# Redesigning a nanobody against ejaculatory bulb-specific protein 3

The target is ejaculatory bulb-specific protein 3 from Obtectomera.

Target sequence: MNVDDVISNRRLLIAYVKCVLEKGRCTPEGKELKSHITEALQSGCDKCTDRQRRSIRKVIKHLIHNENNYWNQLVNMYDPNKIYSKMYERELGTI

Starting nanobody, numbered sequentially rather than by an antibody scheme: QVQLQESGGGLVQAGGSLRLSCVASGRIFSDRMTVWFRQAPGKERKFVAAISGGIAEYAESVKGRFTISRDNAKNTVHLQMNSLKPEDTAVYYCHSLKVLEPGSYWGKGTQVTVSS

Predicted complex (target, then binder):
């Protein structure tokens, strides 16, 4: 999956985000994104590879800046204590 | 190479206080997050408190009783635990990370036991 292609296509991005939120069907690519987003929000990407970290950084930055409602839904579901999401917002939200 | 070491655990009566410390043995960047977790026997590890950039977050079960603070000069994070309850009994672990970056470090844990 090319993350740049996903974030540039809003309909595709929203379909994947709905898969992650368990509000829509998951393609294999959507399941892959779901596993990485949940790890990012539940552990700060502790088990991620360098490639996964770079990809998730782009996705999270895009959601914070351009799809904030969906970002908040993901946080409420996967990081309800806002442990990692506040650090993502601080690190990625200013640019 | 960074290692974390917790201290300050022990046995205390309900209503008492303890102060935990987490000391890094190597240089840690000032913008890292430090998280305290606790794990009771046979239970999953649970979030207690976190500090990043001078901002603290707390689990609802400890809010108002526990205070996390950081002493950058001593490369140490503290967890002040007041009004302790038997349900606070657990091994307490400190964890240092920066999201989306390598270099996630864990301490070995310190036992806290609160008797009724």
């Amino acid at each position: 999956m090319n993350v740049d292609d996903v974030i540039s296509n809003r309909r595709l991005l929203i379909a994947y985000v709905k898969c992650v939120l368990e509000k829509g069907r998951c393609t294999p690519e959507g399941k892959e994104l779901k596993s990485h987003i949940t790890e990012a929000l539940q552990s700060g990407c502790d088990k991620c590879t360098d490639r996964q970290r770079r990809s998730i950084r782009k996705v999270i930055k895009h959601l914070i800046h351009n799809e904030n409602n969906y970002w908040n839904q993901l946080v409420n579901m996967y990081d309800p204590n806002k442990i990692y999401s506040k650090m993502y917002e601080r690190e990625l939200g200013t640019i | 190479q960074v290692q974390l070491q917790e201290s300050g655990g022990g046995l205390v009566q309900a209503g008492g206080s303890l102060r935990l410390s987490c000391v890094a043995s190597g240089r840690i960047f000032s913008d890292r997050m430090t998280v305290w977790f606790r794990q009771a026997p046979g239970k999953e590890r649970k979030f207690v408190a976190a500090i990043s950039g001078g901002i603290a977050e707390y689990a609802e079960s400890v809010k108002g009783r526990f205070t996390i603070s950081r002493d950058n000069a001593k490369n140490t994070v503290h967890l002040q635990m007041n009004s302790l309850k038997p349900e606070d009994t657990a091994v307490y672990y400190c964890h240092s990370l920066k999201v989306l970056e390598p270099g996630s470090y864990w301490g070995k844990g310190t036992q806290v036991t609160v008797s009724s």

All structures and outcomes here are computed predictions, untested by experiment.

## Trial 1

Is the M33I, V99L, E101G variant a stronger binder than the starting design? No, it is predicted to be weaker, so the start remains the incumbent, the best design so far.

In the incumbent, binder Met33 in CDR1 rests against target Ile83, Tyr84 and Met87. In CDR3, Val99 meets target Met87 and Tyr88, while Glu101 grazes target Arg53. The variant cannot be placed reliably, so its contacts offer no explanation.

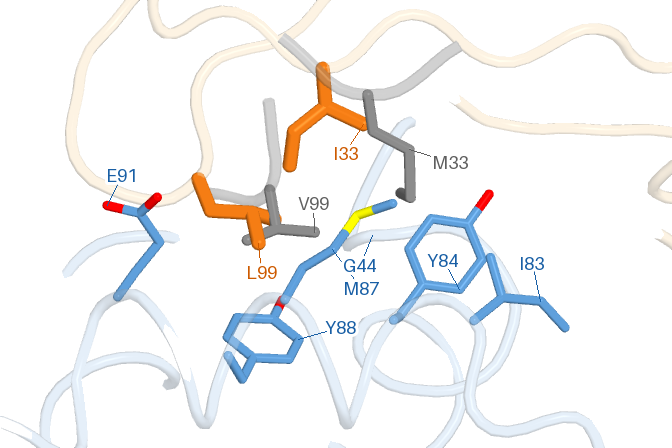
V99L and M33I near target Ile83, Tyr84, Met87 and Tyr88, with old side chains gray, new ones orange and target residues blue. Here and below, any dashes link polar atoms that lie close in one sampled model; the discussion ignores those that don't recur across predictions.

## Trial 2

Does the D31G, S52A, L97P, L100M variant bind less well than the incumbent? Yes, far less well in the prediction, and it is dropped.

Alanine removes the hydroxyl from binder Ser52, which hydrogen-bonds to target Arg90. Proline constrains CDR3 where Leu97 lies against target Gly44 and Tyr84. Either could be costly, but with four substitutions and no dependable pose, the cause stays open.

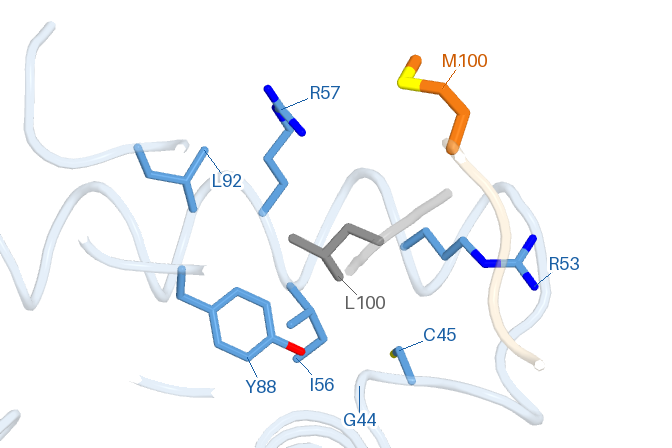
L100M laid onto the earlier design's pose, near target Arg57, Tyr88 and Leu92.

## Trial 3

With S52G, H95K, V99L and P102Q, is binding tightened or loosened? Tightened, by the look of the prediction, and all four carry forward.

Binder His95 in CDR3 has no steady partner, whereas Lys95 forms a salt bridge with target Asp46 and hydrogen-bonds to target Tyr84 and the Ser43 backbone. A long, positive side chain plausibly suits this cluster of oxygens, though its effect is not isolated.

Binder Leu99 and Gln102 keep their predecessors' partners. Gly52 gives up the hydrogen bond to target Arg90, but binder Ile55 now leans on that arginine, and binder Val35 on target Ile83.

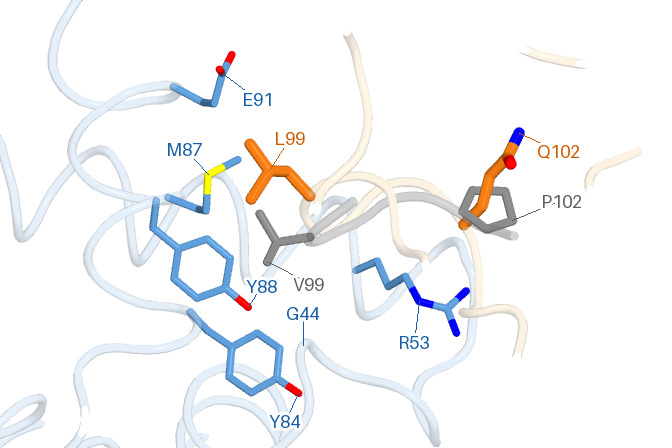
V99L and P102Q near target Arg53, Met87 and Tyr88.

## Trial 4

How does the K95Y, L100P variant bind compared with the incumbent? It is predicted to bind far more weakly and is set aside.

Tyrosine cannot reproduce the salt bridge from binder Lys95 to target Asp46. Proline shortens and stiffens binder position 100, where leucine reaches target Cys45, Ile56, Arg57 and Tyr88. Both are plausible costs, but the variant's placement is uncertain.

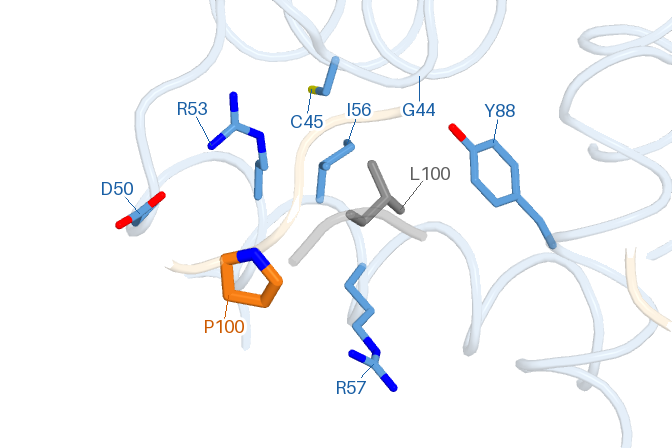
L100P laid onto the earlier design's pose, near target Cys45, Ile56, Arg57 and Tyr88.

## Trial 5

Do G53E, K95L and G103Y make this a better binder? No, a much worse one as modelled, and the incumbent stays.

Leucine offers neither the charge nor the hydrogen bonds of binder Lys95. The two binder glycines, 53 near target Met87 and Arg90 and 103 near target Arg53, also gain bulk. No reliable pose shows which change matters.

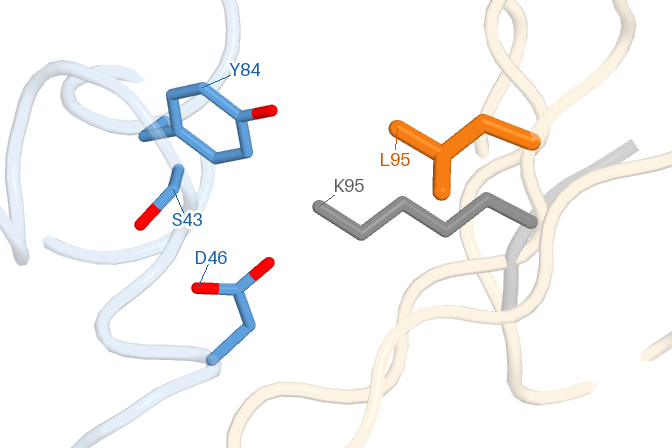
K95L near target Ser43, Asp46 and Tyr84.

## Trial 6

Is the binder worse after G52V and G103E? Yes, it is expected to bind far worse, so neither is kept.

Binder Gly52 only brushes target Met87, as binder Gly103 does target Arg53, and the variant has no settled pose. With so little contact to lose, the cost may lie in loop shape, since glycine allows backbone angles that other residues resist.

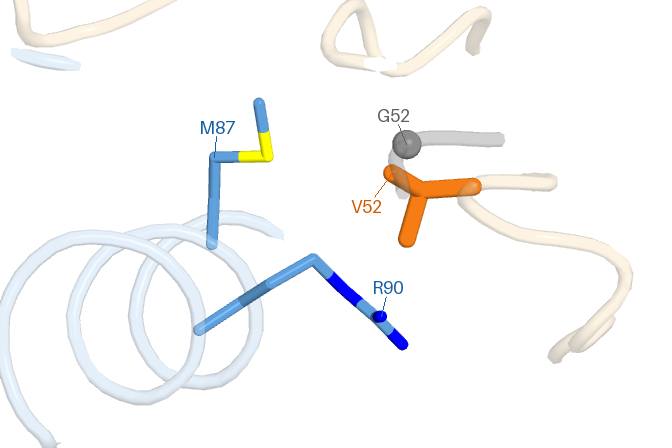
G52V near target Met87 and Arg90.

## Trial 7

Is the G103L variant a stronger binder? No, it is computed to be far weaker, and glycine stays.

This substitution alone, at a binder position that scarcely meets target Arg53, leaves the complex without a dependable pose. CDR3 may need glycine's small size or flexibility here, which could also contribute to the outcomes of trials 5 and 6.

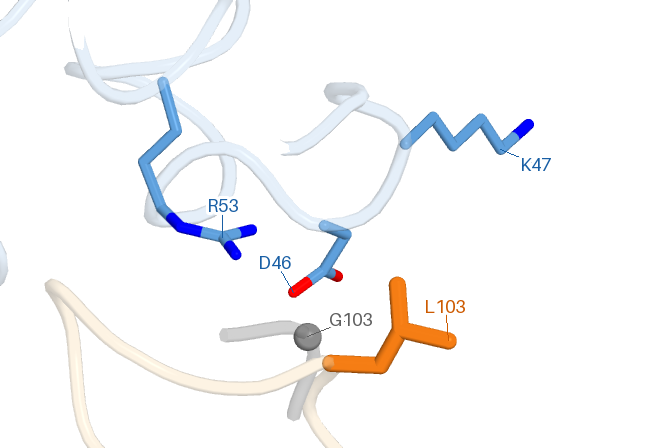
G103L near target Asp46, Lys47 and Arg53.

## Trial 8

Does the L100I variant bind less well than the incumbent? Yes, less well by prediction, and it is discarded.

Binder Leu100 nestles among target Cys45, Ile56, Arg57 and Tyr88, while the variant cannot be positioned with confidence. Isoleucine has the same size and similar greasiness but branches next to the backbone, so shape is the likely problem.

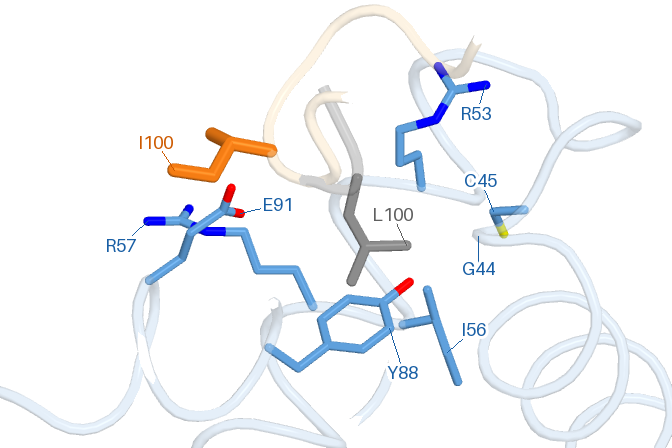
L100I near target Cys45, Ile56, Arg57 and Tyr88.

## Trial 9

With L97I, L100V, E101D and S104K, is binding tightened or loosened? Greatly loosened, the prediction suggests, and the incumbent stands.

Both binder leucines give way to residues branched beside the backbone, and lysine replaces binder Ser104, which hydrogen-bonds to target Asp46. Lysine could in principle pair with that aspartate, but no trustworthy pose shows this or separates the four effects.

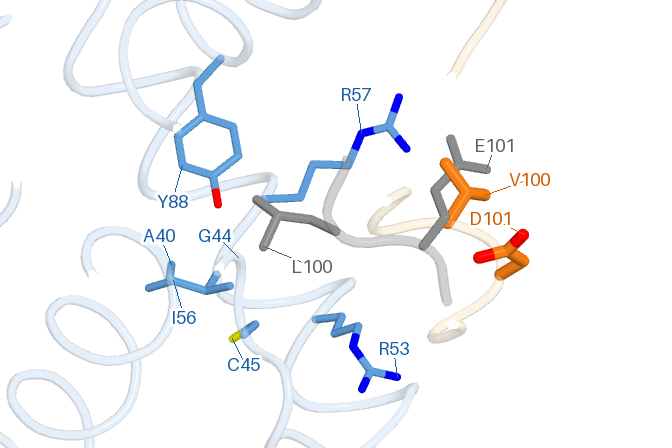
L100V and E101D laid onto the earlier design's pose, near target Arg53, Ile56, Arg57 and Tyr88.

## Trial 10

How does the E57D, L100E variant compare with the incumbent? Its predicted binding is far weaker, and the pair is rejected.

Binder Glu57 in CDR2 lies along target Lys86 and forms a salt bridge with it. Aspartate keeps the charge with less reach, while L100E puts a charge where leucine makes nonpolar contacts. The pose is unresolved, and neither substitution can be blamed alone.

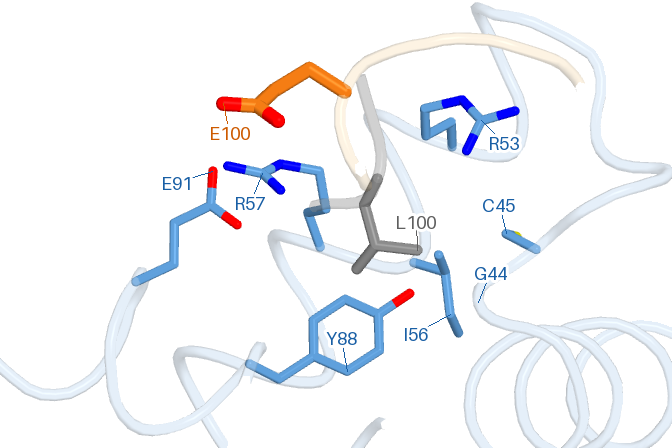
L100E near target Cys45, Ile56, Arg57 and Tyr88.

## Trial 11

Do A50M, E57Y and L97H make a better binder? No, the prediction is for a much worse one, and none is kept.

Methionine adds bulk near target Ile83, tyrosine cannot form a salt bridge with target Lys86, and histidine brings a polar ring where binder Leu97 meets target Gly44 and Tyr84. Without a reliable pose, these remain candidate explanations.

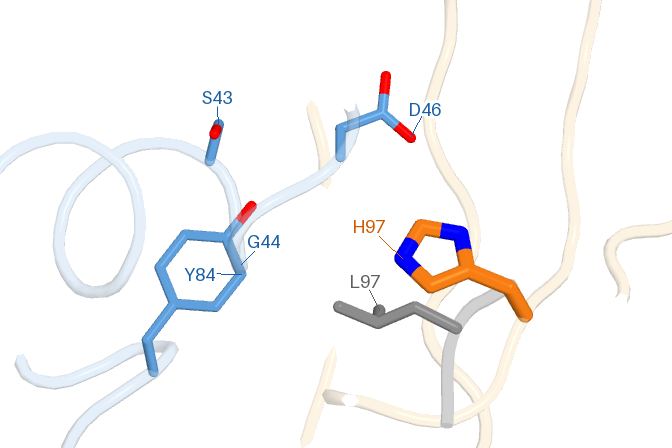
L97H near target Ser43, Gly44, Asp46 and Tyr84.

## Trial 12

Is the binder worse after E57I? No, it is predicted to bind better and becomes the incumbent.

Binder Ile57 loses the salt bridge but stays against target Lys86 and also reaches target Ile83. Binder Ile55 gains contact with that lysine, while binder Val35 parts from target Ile83. Lysine has a long hydrocarbon stem, and covering it and the nearby isoleucine appears to be worth more here than pairing charges.

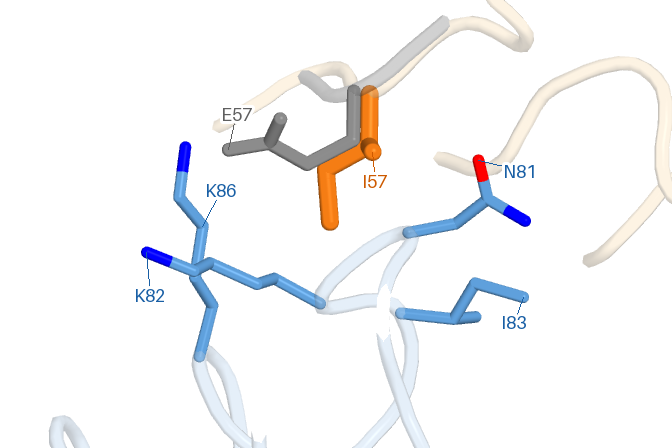
E57I near target Asn81, Lys82, Ile83 and Lys86.

## Trial 13

Is the T34V, L100E variant a stronger binder? Yes, stronger as modelled, and both substitutions carry forward.

The contacts do not readily explain this. Binder position 34 has no steady target contact before or after. Binder Glu100 abandons leucine's contacts with target Cys45, Arg57 and Tyr88 and sits near the like-charged target Glu91, although binder Leu99 gains contact with target Gly44.

L100E also appears in trial 10, with a different companion and background, so a losing combination does not rule out each of its members.

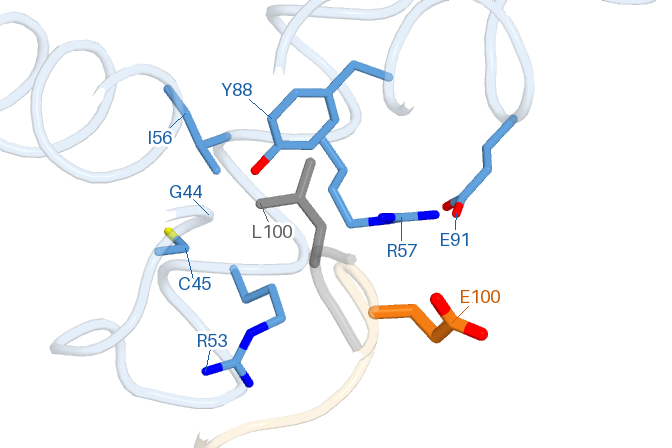
L100E near target Cys45, Arg57, Tyr88 and Glu91.

## Trial 14

Does the I55L, L99E, E100S, G103Q variant bind less well than the incumbent? Yes, its computed binding is far poorer, and it is dropped.

Binder Glu99 gains a salt bridge with target Arg57 and a backbone hydrogen bond to target Glu91, but brings its charge close to that glutamate. Binder positions 53 and 55 lose their hold on target Arg90, and binder Met33 leaves target Tyr84. These losses, the repulsion or the replacement of binder Gly103 may outweigh the new bonds.

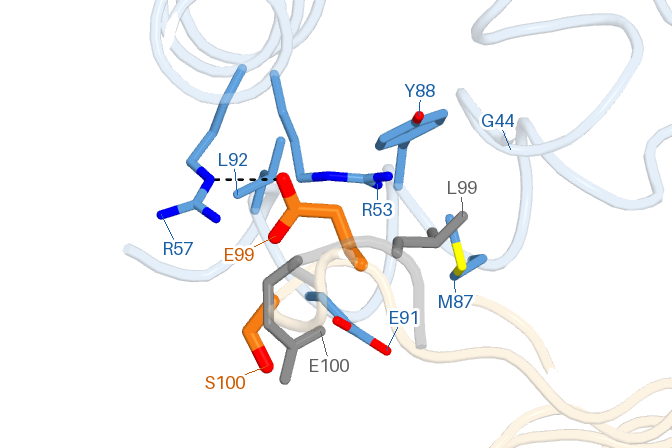
L99E and E100S near target Arg57, Met87, Tyr88 and Glu91.

## Trial 15

With G53E and S104G, is binding tightened or loosened? Sharply loosened in the prediction, so the incumbent remains.

Binder position 53 trades a backbone hydrogen bond to target Arg90 for a salt bridge, while Gly104 loses serine's hydrogen bond to target Asp46. Binder Met33 also separates from target Tyr84 and Met87, and binder Ile55 from target Arg90. The new charge pair apparently cannot repay these losses.

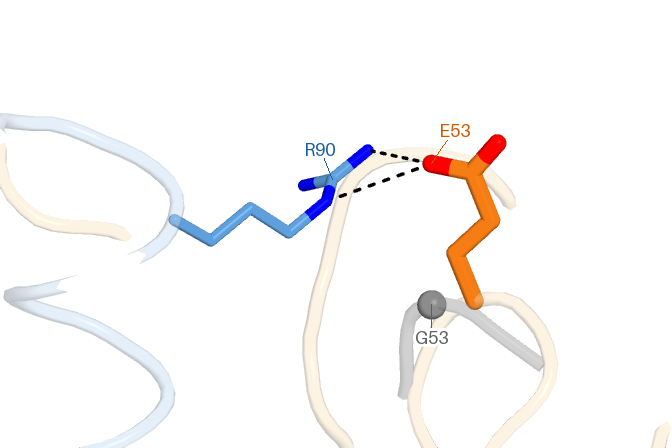
G53E beside target Arg90, with the old binder laid onto the new pose.

## Trial 16

How does the M33I, I55L, E101S variant bind compared with the incumbent? It is predicted to bind more tightly, and all three are kept.

Binder Ile33 retains only target Met87 among methionine's partners, and binder Leu55 shifts from target Arg90 to Lys86 and Met87. Where Glu101 only grazes target Arg53, binder Ser101 makes a backbone hydrogen bond to it, as does binder Leu99. Binder Gln102 settles against target Asp50. CDR3 may be seated better, though no single substitution can take the credit.

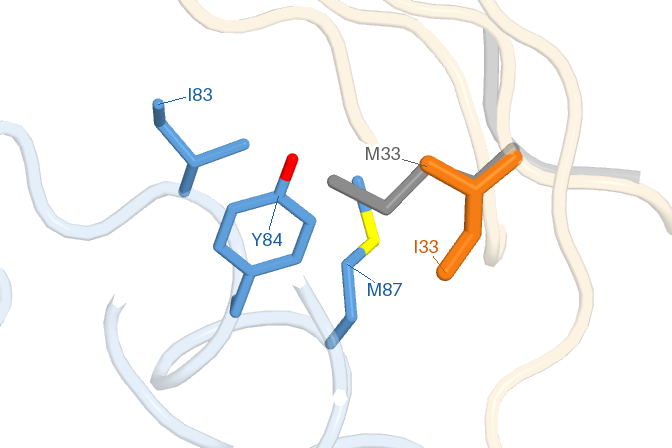
M33I near target Ile83, Tyr84 and Met87.

## What this target wants from a binder

The best design comes from trial 16 and is predicted to bind far better than the start, with a confidently modelled interface. It carries M33I, T34V, S52G, I55L, E57I, H95K, V99L, L100E, E101S and P102Q.

Final sequence: QVQLQESGGGLVQAGGSLRLSCVASGRIFSDRIVVWFRQAPGKERKFVAAIGGGLAIYAESVKGRFTISRDNAKNTVHLQMNSLKPEDTAVYYCKSLKLESQGSYWGKGTQVTVSS

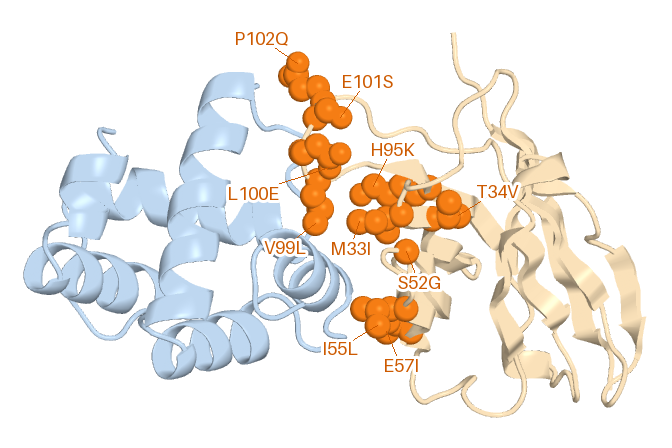
The whole final complex, with the target pale blue, the binder pale orange and side chains that differ from the start as orange spheres.

The predictions favor nonpolar side chains along the target helix bearing Ile83, Tyr84, Lys86, Met87 and Tyr88. Binder Ile33, Leu55, Ile57, Leu97 and Leu99 cover this surface, joined by framework Phe47. Among these, only Ile57 has a benefit shown in isolation.

They also favor polar partners for the target loop around Asp46: lysine at binder position 95 and serine at 104. Backbone hydrogen bonds run from binder Gly53 to target Arg90 and from binder positions 99 and 101 to target Arg53, while binder Gln102 bonds to the backbone of target Cys48.

The clearest changes to avoid are bulk in place of binder Gly103 and isoleucine at 100, although leucine at 100 is dispensable. Replacing binder Lys95, Leu97 or Ser104 is disfavored too, on evidence from combined substitutions only. Designs that gain a salt bridge to a target arginine while losing contacts along the helix are predicted to bind far worse.